# Fitting an antibody Fv to an archaeal 4Fe-4S ferredoxin-type protein

A phenylalanine in a loop is the most distinctive residue of this site, set among strands that mix charged side chains with leucines. It belongs to the target, a 4Fe-4S ferredoxin-type domain-containing protein from Archaea, whose sequence here may cover just one domain.

Target: MQIYRLKINKNTCIGCNICVTSCPINFNQLKEMGYLTQENAVILVKNGMAYDIFTEGRTHNCDGCGVCVKFCPVSAIKLELLES

Starting Fv: VH: EVQLVESGGGLVQPGGSLRLSCAASGFTFSESNMNWVRQAPGKGLEWVGEIDNPINGYTTHYAESVKGRFTISRDDSKNSLYLQMNSLKTEDTAVYYCARSVYVYTRGGSTYIYYIPWGQGTTVTVSS VL: DIVMTQTPLSLSVTPGQPASISCKSSQSLDDYPGYNDLNWVLQKPGQSPQRLIYEVSNRLSGVPDRFSGSGSGTDFTLKISRVEAEDVGVYYCMQDSWLLTFGQGTKLEIK

In silico complex, binder last:
Amino acid sequence: MQIYRLKINKNTCIGCNICVTSCPINFNQLKEMGYLTQENAVILVKNGMAYDIFTEGRTHNCDGCGVCVKFCPVSAIKLELLES
Amino acid sequence: EVQLVESGGGLVQPGGSLRLSCAASGFTFSESNMNWVRQAPGKGLEWVGEIDNPINGYTTHYAESVKGRFTISRDDSKNSLYLQMNSLKTEDTAVYYCARSVYVYTRGGSTYIYYIPWGQGTTVTVSS
Amino acid sequence: DIVMTQTPLSLSVTPGQPASISCKSSQSLDDYPGYNDLNWVLQKPGQSPQRLIYEVSNRLSGVPDRFSGSGSGTDFTLKISRVEAEDVGVYYCMQDSWLLTFGQGTKLEIK
């Protein structure tokens, strides 16, 4: 089972939302629903800080594509693969 | 079973160089972020540095105490992690451990747990 | 870097008595929605370090229930309800929210 998490460097993140809009999963949810919430997003910005969402209640999970890592202008995001 | 086996430690004079190796098995090494941790005699654990997986661009991060002197590398085809130590100082004397980064995740009522596996370490002694 | 500060650094306990170790981080370890990447590690004499507790309060398999962790944000605590001789060693808090850093360690000894 491939399980992914995004870690955020809180000291370098500038809250720009580039990761939120560049995530393909988030983008598809924006197209379908018109909005993002903790239930349908992979990554969001709150209080000027990006955070990943991997709680049991969300409907979509990070697939490990790495777009947010590549496009973060301050390199504040890393991808972690978890295995059981 | 997850295993990490460190090797390459030894006695070296100040200003010298040494290369440590870590052989990994039992997990998907090529997608894991990997760390070096050390422990000086009679002292606590100290993080040395990290090398990220290919998706993160093999990015490295180092503790301030070793920046510019130590280089972490990896060979994913051999499931191996390396630490090149240059310009060694007596304060670098320690047991060196490799470690995998670990997260906790709950999904569908099940909790998925990874731990930081610790080998026996390899000893580096820097003395004149 | 996230600095982890433990108190006390040394603790001498009569068998059967409780012990408490505090760990403070230089910045919040809160990860929305409420996860805290805080771990407790034990190094018994002559052994490699081993993790006891992950994500603040969850015991790894084989860890006795006399060990309990609590806290959030910047303040975390490990408690041992009744210290036994096998509990001797050095206890570290460790964060893995961003990179990996350890507290100074707390040496637990039996009186």

Every structure and binding outcome below was computed, and nothing was measured. Numbering runs sequentially along each chain and follows no antibody scheme. Binder residues are marked VH or VL, and each variant was built on and compared with the current lead, the best design up to that point.

## The VL loops and VH position 33

The first variant changed VL tryptophan 98 to threonine in CDR-L3. Here the substitution lowered predicted binding. Neither the starting design nor this variant could be placed reliably on the target, so there were no contacts to compare. Threonine offers far less surface than an indole ring, which may have mattered.

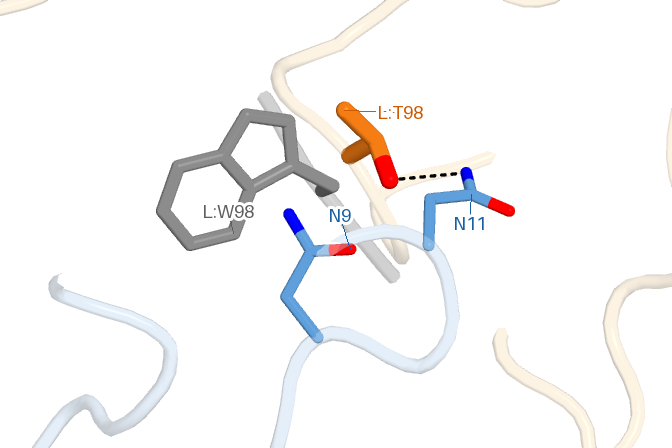
VL tryptophan 98 to threonine, with the old binder laid onto the new pose, the old side chain in gray, the new one in orange, and target Asn9 and Asn11 in blue. Only one of the repeated predictions is pictured each time, with dashes for its possible hydrogen bonds; the discussion ignores those that don't recur across predictions.

The next variant combined VH arginine 100 to glutamate in CDR-H3, VL tyrosine 35 to phenylalanine in CDR-L1 and VL aspartate 96 to glycine in CDR-L3. Under these substitutions, the predicted affinity moved downward. They reversed one charge, removed a hydroxyl and deleted another charge all at once. With the pose still uncertain, none could be singled out.

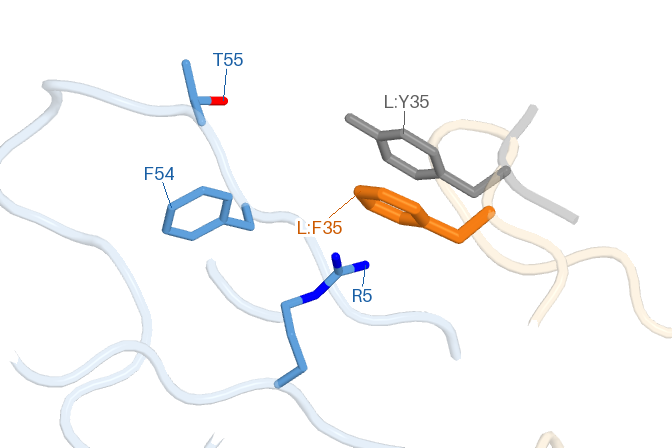
VL tyrosine 35 to phenylalanine, shown with target Arg5, Phe54 and Thr55.

For the VH asparagine 33 to leucine variant, the computed affinity declined. Leucine is close to asparagine in size but has no side-chain hydrogen bonding, so this CDR-H1 position may prefer a polar amide. No dependable pose was available to check that.

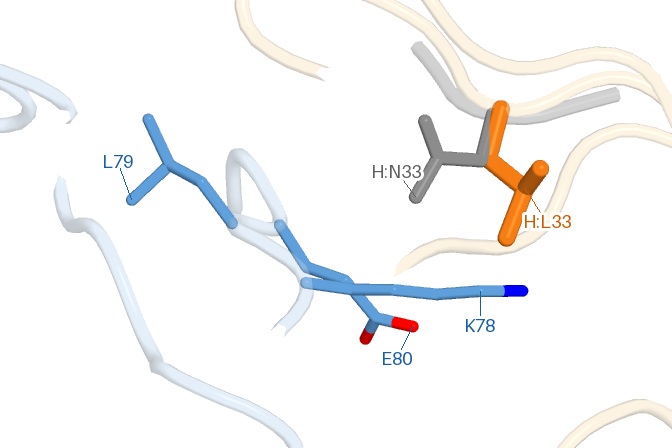
VH asparagine 33 to leucine, shown with target Lys78, Leu79 and Glu80.

Another variant took VH asparagine 33 to lysine, VH glycine 108 to histidine and VL glutamine 27 to leucine. Here the combination lowered modelled binding. It put a long cation in CDR-H1, a ring in place of a flexible CDR-H3 glycine and a hydrophobe in CDR-L1. The Fv again had no settled position, so contacts could not explain the drop.

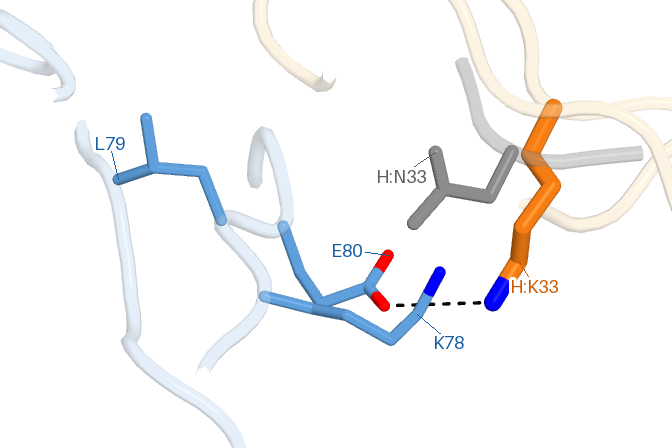
VH asparagine 33 to lysine, shown with target Lys78, Leu79 and Glu80.

Under VL aspartate 96 to leucine, the expected affinity of the binder moved downward. Both variants that removed this CDR-L3 carboxylate had now fared worse, and this one isolated the change. That suggested the acid was useful, although the models were too uncertain to show a partner for it.

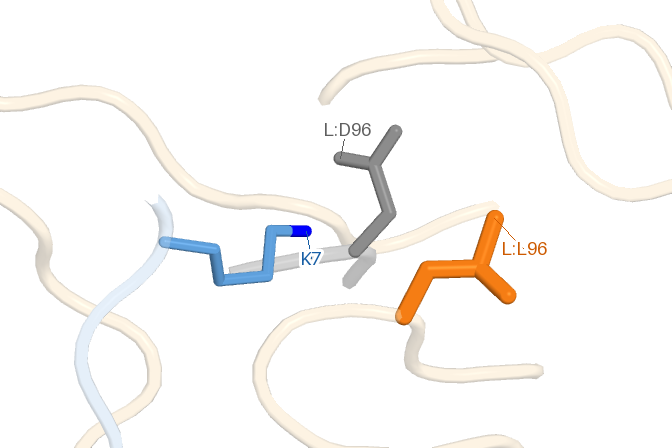
VL aspartate 96 to leucine, shown with target Lys7.

## CDR-H1 and CDR-H2

Next came VH glutamate 31 to isoleucine, VH asparagine 33 to isoleucine and VH asparagine 53 to tyrosine. For this variant, the predicted affinity declined. Polar side chains across CDR-H1 and CDR-H2 gave way to greasier ones, yet no credible pose emerged. The loss could not be assigned to any one position.

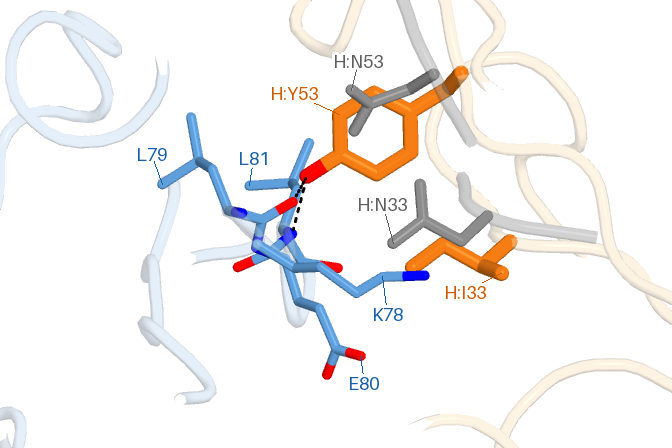
VH asparagine 33 to isoleucine and VH asparagine 53 to tyrosine, shown with target Lys78, Leu79, Glu80 and Leu81.

In CDR-H2, VH asparagine 56 to tryptophan lowered computed binding. A large aromatic can add buried surface, but it needs room and cannot reproduce an amide's hydrogen bonding. Either limitation could have applied, since the placement remained unresolved.

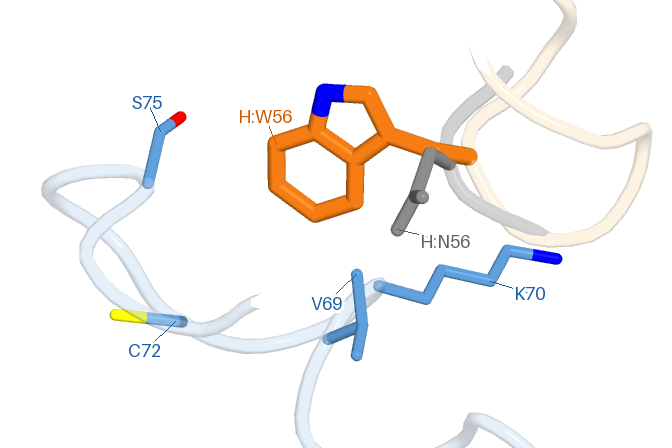
VH asparagine 56 to tryptophan, with the old binder laid onto the new pose and target Val69, Lys70, Cys72 and Ser75 drawn.

Under VH glutamate 31 to tyrosine, the predicted affinity did not move appreciably. Exchanging the CDR-H1 acid for a neutral aromatic left the pose undefined, and suggested that the glutamate was replaceable. The starting design remained the current lead.

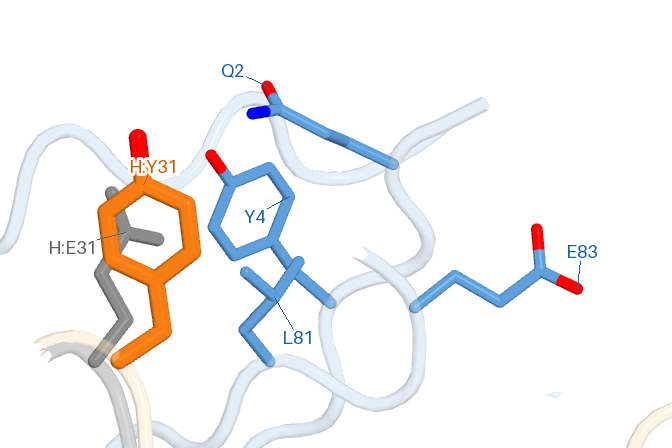
VH glutamate 31 to tyrosine, shown with target Gln2, Tyr4, Leu81 and Glu83.

## Around the target's C-terminal strand

The following variant joined VH glycine 57 to tyrosine, VH tyrosine 103 to histidine and VL proline 33 to asparagine. For this variant, the modelled affinity improved, and the Fv took up a well-defined pose where it had had none.

VH Tyr57 in CDR-H2 lay against target Val69 and Lys70 on a helix and hydrogen bonded to the backbone of target Gly66. VH His103 in CDR-H3 rested on target Leu82 in the C-terminal strand. VL Asn33 in CDR-L1 hydrogen bonded to the backbone of target Asp52, which a proline side chain cannot do. Each new residue made a plausible contribution, so the credit belonged to the set. All three were carried forward in the new current lead.

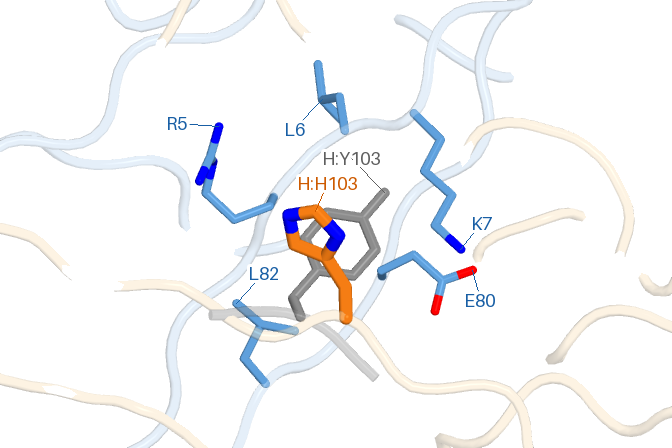
VH tyrosine 103 to histidine, shown with target Arg5, Leu6, Lys7, Glu80 and Leu82.

On that background, VH asparagine 33 to tyrosine lowered predicted binding. The asparagine had hydrogen bonded to target Glu80, and with tyrosine the complex no longer modelled reliably. Leucine, lysine and isoleucine had also appeared here in poorer variants, the latter two alongside other substitutions. A preference for a compact polar side chain would fit all four results.

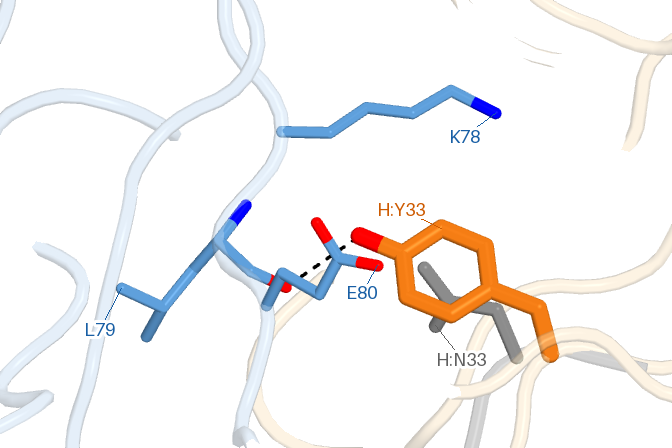
VH asparagine 33 to tyrosine, shown with target Lys78, Leu79 and Glu80.

Under VH tyrosine 105 to tryptophan, the computed affinity stayed about where it was. The CDR-H3 tyrosine had leaned on target Arg5, Phe54 and Leu82. Tryptophan kept the latter two, traded target Arg5 for Ile3, and made a backbone-to-backbone hydrogen bond with target Glu83.

Nearby, VH His103 and VH Val104 also picked up target Glu83, while VH Tyr112 shifted from target Met1 and Ile3 to Leu82. The rearrangement brought no clear net benefit, which suggested that either aromatic could serve. The current lead kept its tyrosine.

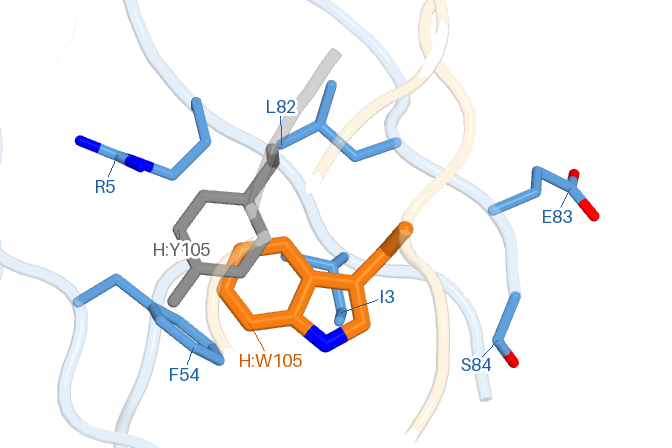
VH tyrosine 105 to tryptophan, with the old binder laid onto the new pose and target Ile3, Arg5, Phe54, Leu82 and Glu83 drawn.

## Around target Lys7 and Lys10

For the VL serine 28 to aspartate variant, the expected affinity held steady. An acid near target Lys10 might look like an easy salt bridge, but this CDR-L1 position bonded to the lysine through its own backbone both before and after. That probably made the side chain unimportant. Elsewhere, VH Tyr112 gained contact with target Leu82 as VH Tyr105 lost it. The substitution was not kept.

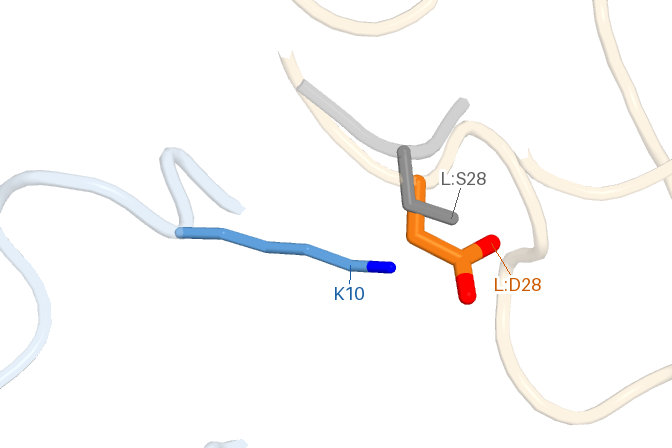
VL serine 28 to aspartate, shown with target Lys10.

VL tryptophan 98 to threonine then came up again, this time on the current lead. Here too it lowered predicted binding. The indole had spread across target Lys7, Ile8 and Asn9 as well as Ala76, Ile77 and Lys78, bridging two segments far apart in sequence. With threonine, the pose became unreliable. A small side chain presumably could not span that surface, which could also account for the earlier result.

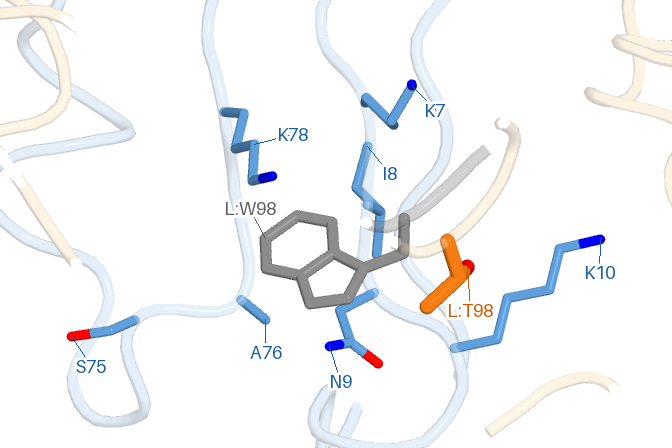
VL tryptophan 98 to threonine, shown with target Lys7, Ile8, Asn9, Ala76 and Lys78.

Under VH valine 102 to threonine, the modelled affinity moved upward. The CDR-H3 valine had only grazed target Lys7, and threonine just brushed target Glu80 and Leu81. VH Tyr57 gained packing against target Gly66, while VH Tyr112 left target Met1 and VL Asp96 lost a salt bridge to target Lys7.

These contacts did not explain the gain. One possibility is that a hydroxyl suited the charged surroundings better than a methyl, with little change of shape. The variant became the current lead.

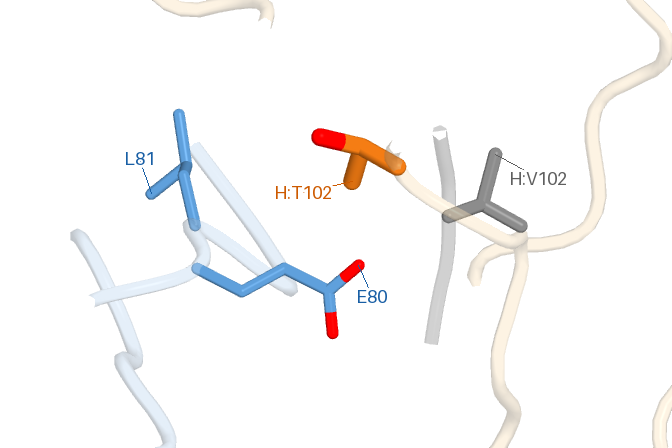
VH valine 102 to threonine, shown with target Glu80 and Leu81.

## The target's Tyr51 and Phe54 surface

The next variant carried VH arginine 107 to threonine, VL aspartate 30 to proline and VL serine 97 to arginine. For this combination, the predicted affinity held steady. VH Thr107 still sat against target Phe54 but lacked the arginine's hydrogen bond to that residue's backbone. VL Pro30 preserved the backbone hydrogen bond to target Lys10, and VL Arg97 lay along target Lys7, which serine had hardly reached.

VH Glu31 also lost its hydrogen bond to target Gln2. Gains and losses may have cancelled, or each may have been minor. None of the three was carried forward.

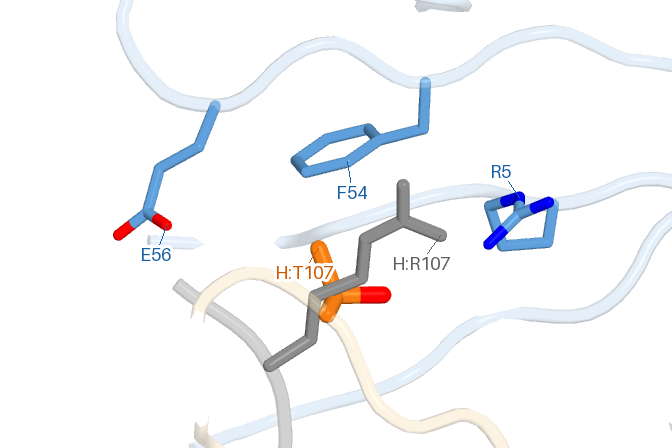
VH arginine 107 to threonine, shown with target Arg5, Phe54 and Glu56.

In CDR-L1, VL tyrosine 32 to serine lowered computed binding. Both side chains touched target Tyr51, but serine can cover much less of an aromatic ring than another tyrosine can. The smaller contact was a likely cause, though VH Tyr57 also lost its packing against target Gly66. The tyrosine stayed.

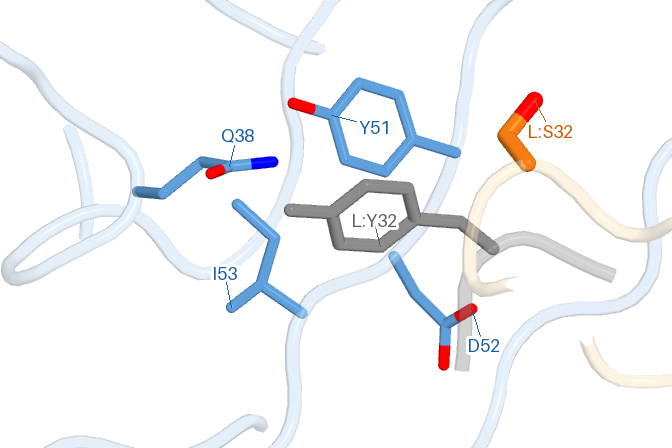
VL tyrosine 32 to serine, shown with target Gln38, Tyr51, Asp52 and Ile53.

## Where the target's two ends meet

Under VH glutamate 31 to lysine, the predicted affinity moved sharply upward. Glutamate had hydrogen bonded to target Gln2 and rested on target Leu81. Lysine kept the leucine contact and bonded to target Tyr4 instead.

The effects spread across the interface. VH Thr28 gained a hydrogen bond to target Glu83, VH Asn53 gained one to the backbone of target Leu79, and VH Tyr105 settled against target Phe54. In exchange, VH Tyr57 let go of target Gly66 and VH Arg107 stopped packing against target Phe54.

Since neutral tyrosine had made little difference at this position, removing the acid may not have been enough. A flexible cation plausibly suited a target strand bearing Glu80 and Glu83. That reading is tentative, because tyrosine was tested on the starting design and the lysine made no salt bridge. This variant became the current lead.

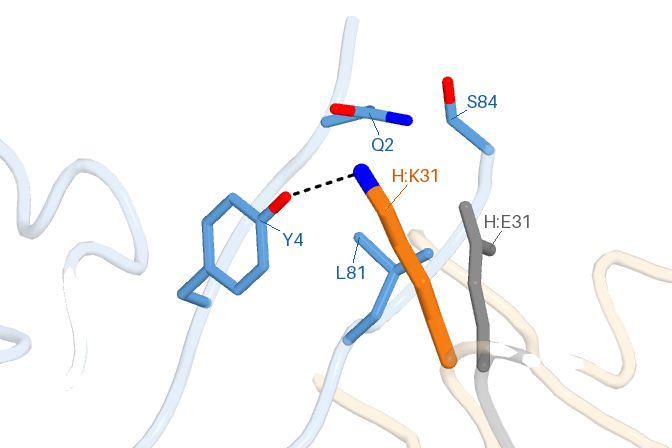
VH glutamate 31 to lysine, shown with target Gln2, Tyr4, Leu81 and Ser84.

## The whole interface

The VH Lys31 variant was the best design overall, with a well-defined interface and far better predicted binding than the start. It also carried VH Tyr57, VH Thr102, VH His103 and VL Asn33.

Final Fv: VH: EVQLVESGGGLVQPGGSLRLSCAASGFTFSKSNMNWVRQAPGKGLEWVGEIDNPINYYTTHYAESVKGRFTISRDDSKNSLYLQMNSLKTEDTAVYYCARSTHVYTRGGSTYIYYIPWGQGTTVTVSS VL: DIVMTQTPLSLSVTPGQPASISCKSSQSLDDYNGYNDLNWVLQKPGQSPQRLIYEVSNRLSGVPDRFSGSGSGTDFTLKISRVEAEDVGVYYCMQDSWLLTFGQGTKLEIK

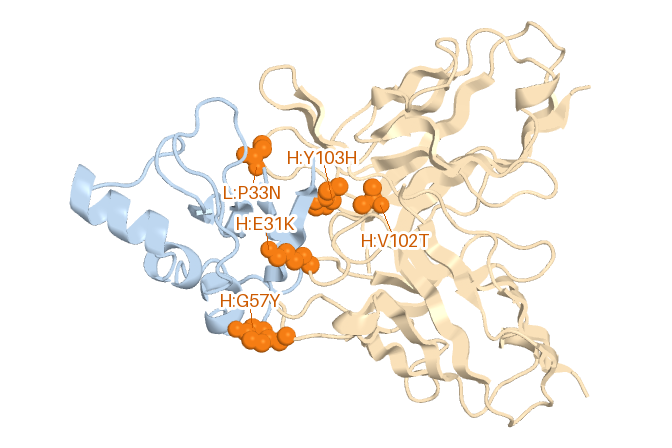
The whole final complex, with the target in pale blue, the binder in pale orange and the side chains that differ from the start as orange spheres.

The predictions favored a binder that lined the target's C-terminal strand with polar side chains. Lysine at VH 31 gave the largest gain, threonine beat valine at VH 102, and every variant that replaced VH Asn33 fared worse. In the final model, VH Asn53 and VH Asn56 bonded to the backbone of target Leu79.

Acids met the target's basic residues. VH Glu50 and VH Asp52 paired with target Lys78 and VL Asp31 with target Arg5, though none of these was varied. VL Asp96 was again paired with target Lys7.

Aromatics covered the broader surfaces. The best supported were VL Trp98, between target Lys7 and Lys78, and VL Tyr32 on target Tyr51. Either tyrosine or tryptophan served at VH 105 against target Phe54 and Leu82. VH Tyr57, VH His103 and VL Asn33 were favored as a group.

The predictions argued against shrinking VL Trp98 or VL Tyr32, removing the acid at VL 96, or putting hydrophobic or bulky residues at VH 33 and VH 56. They also showed no benefit from the changes at VL 28 and VL 30, where the binder's backbone made the contact with target Lys10.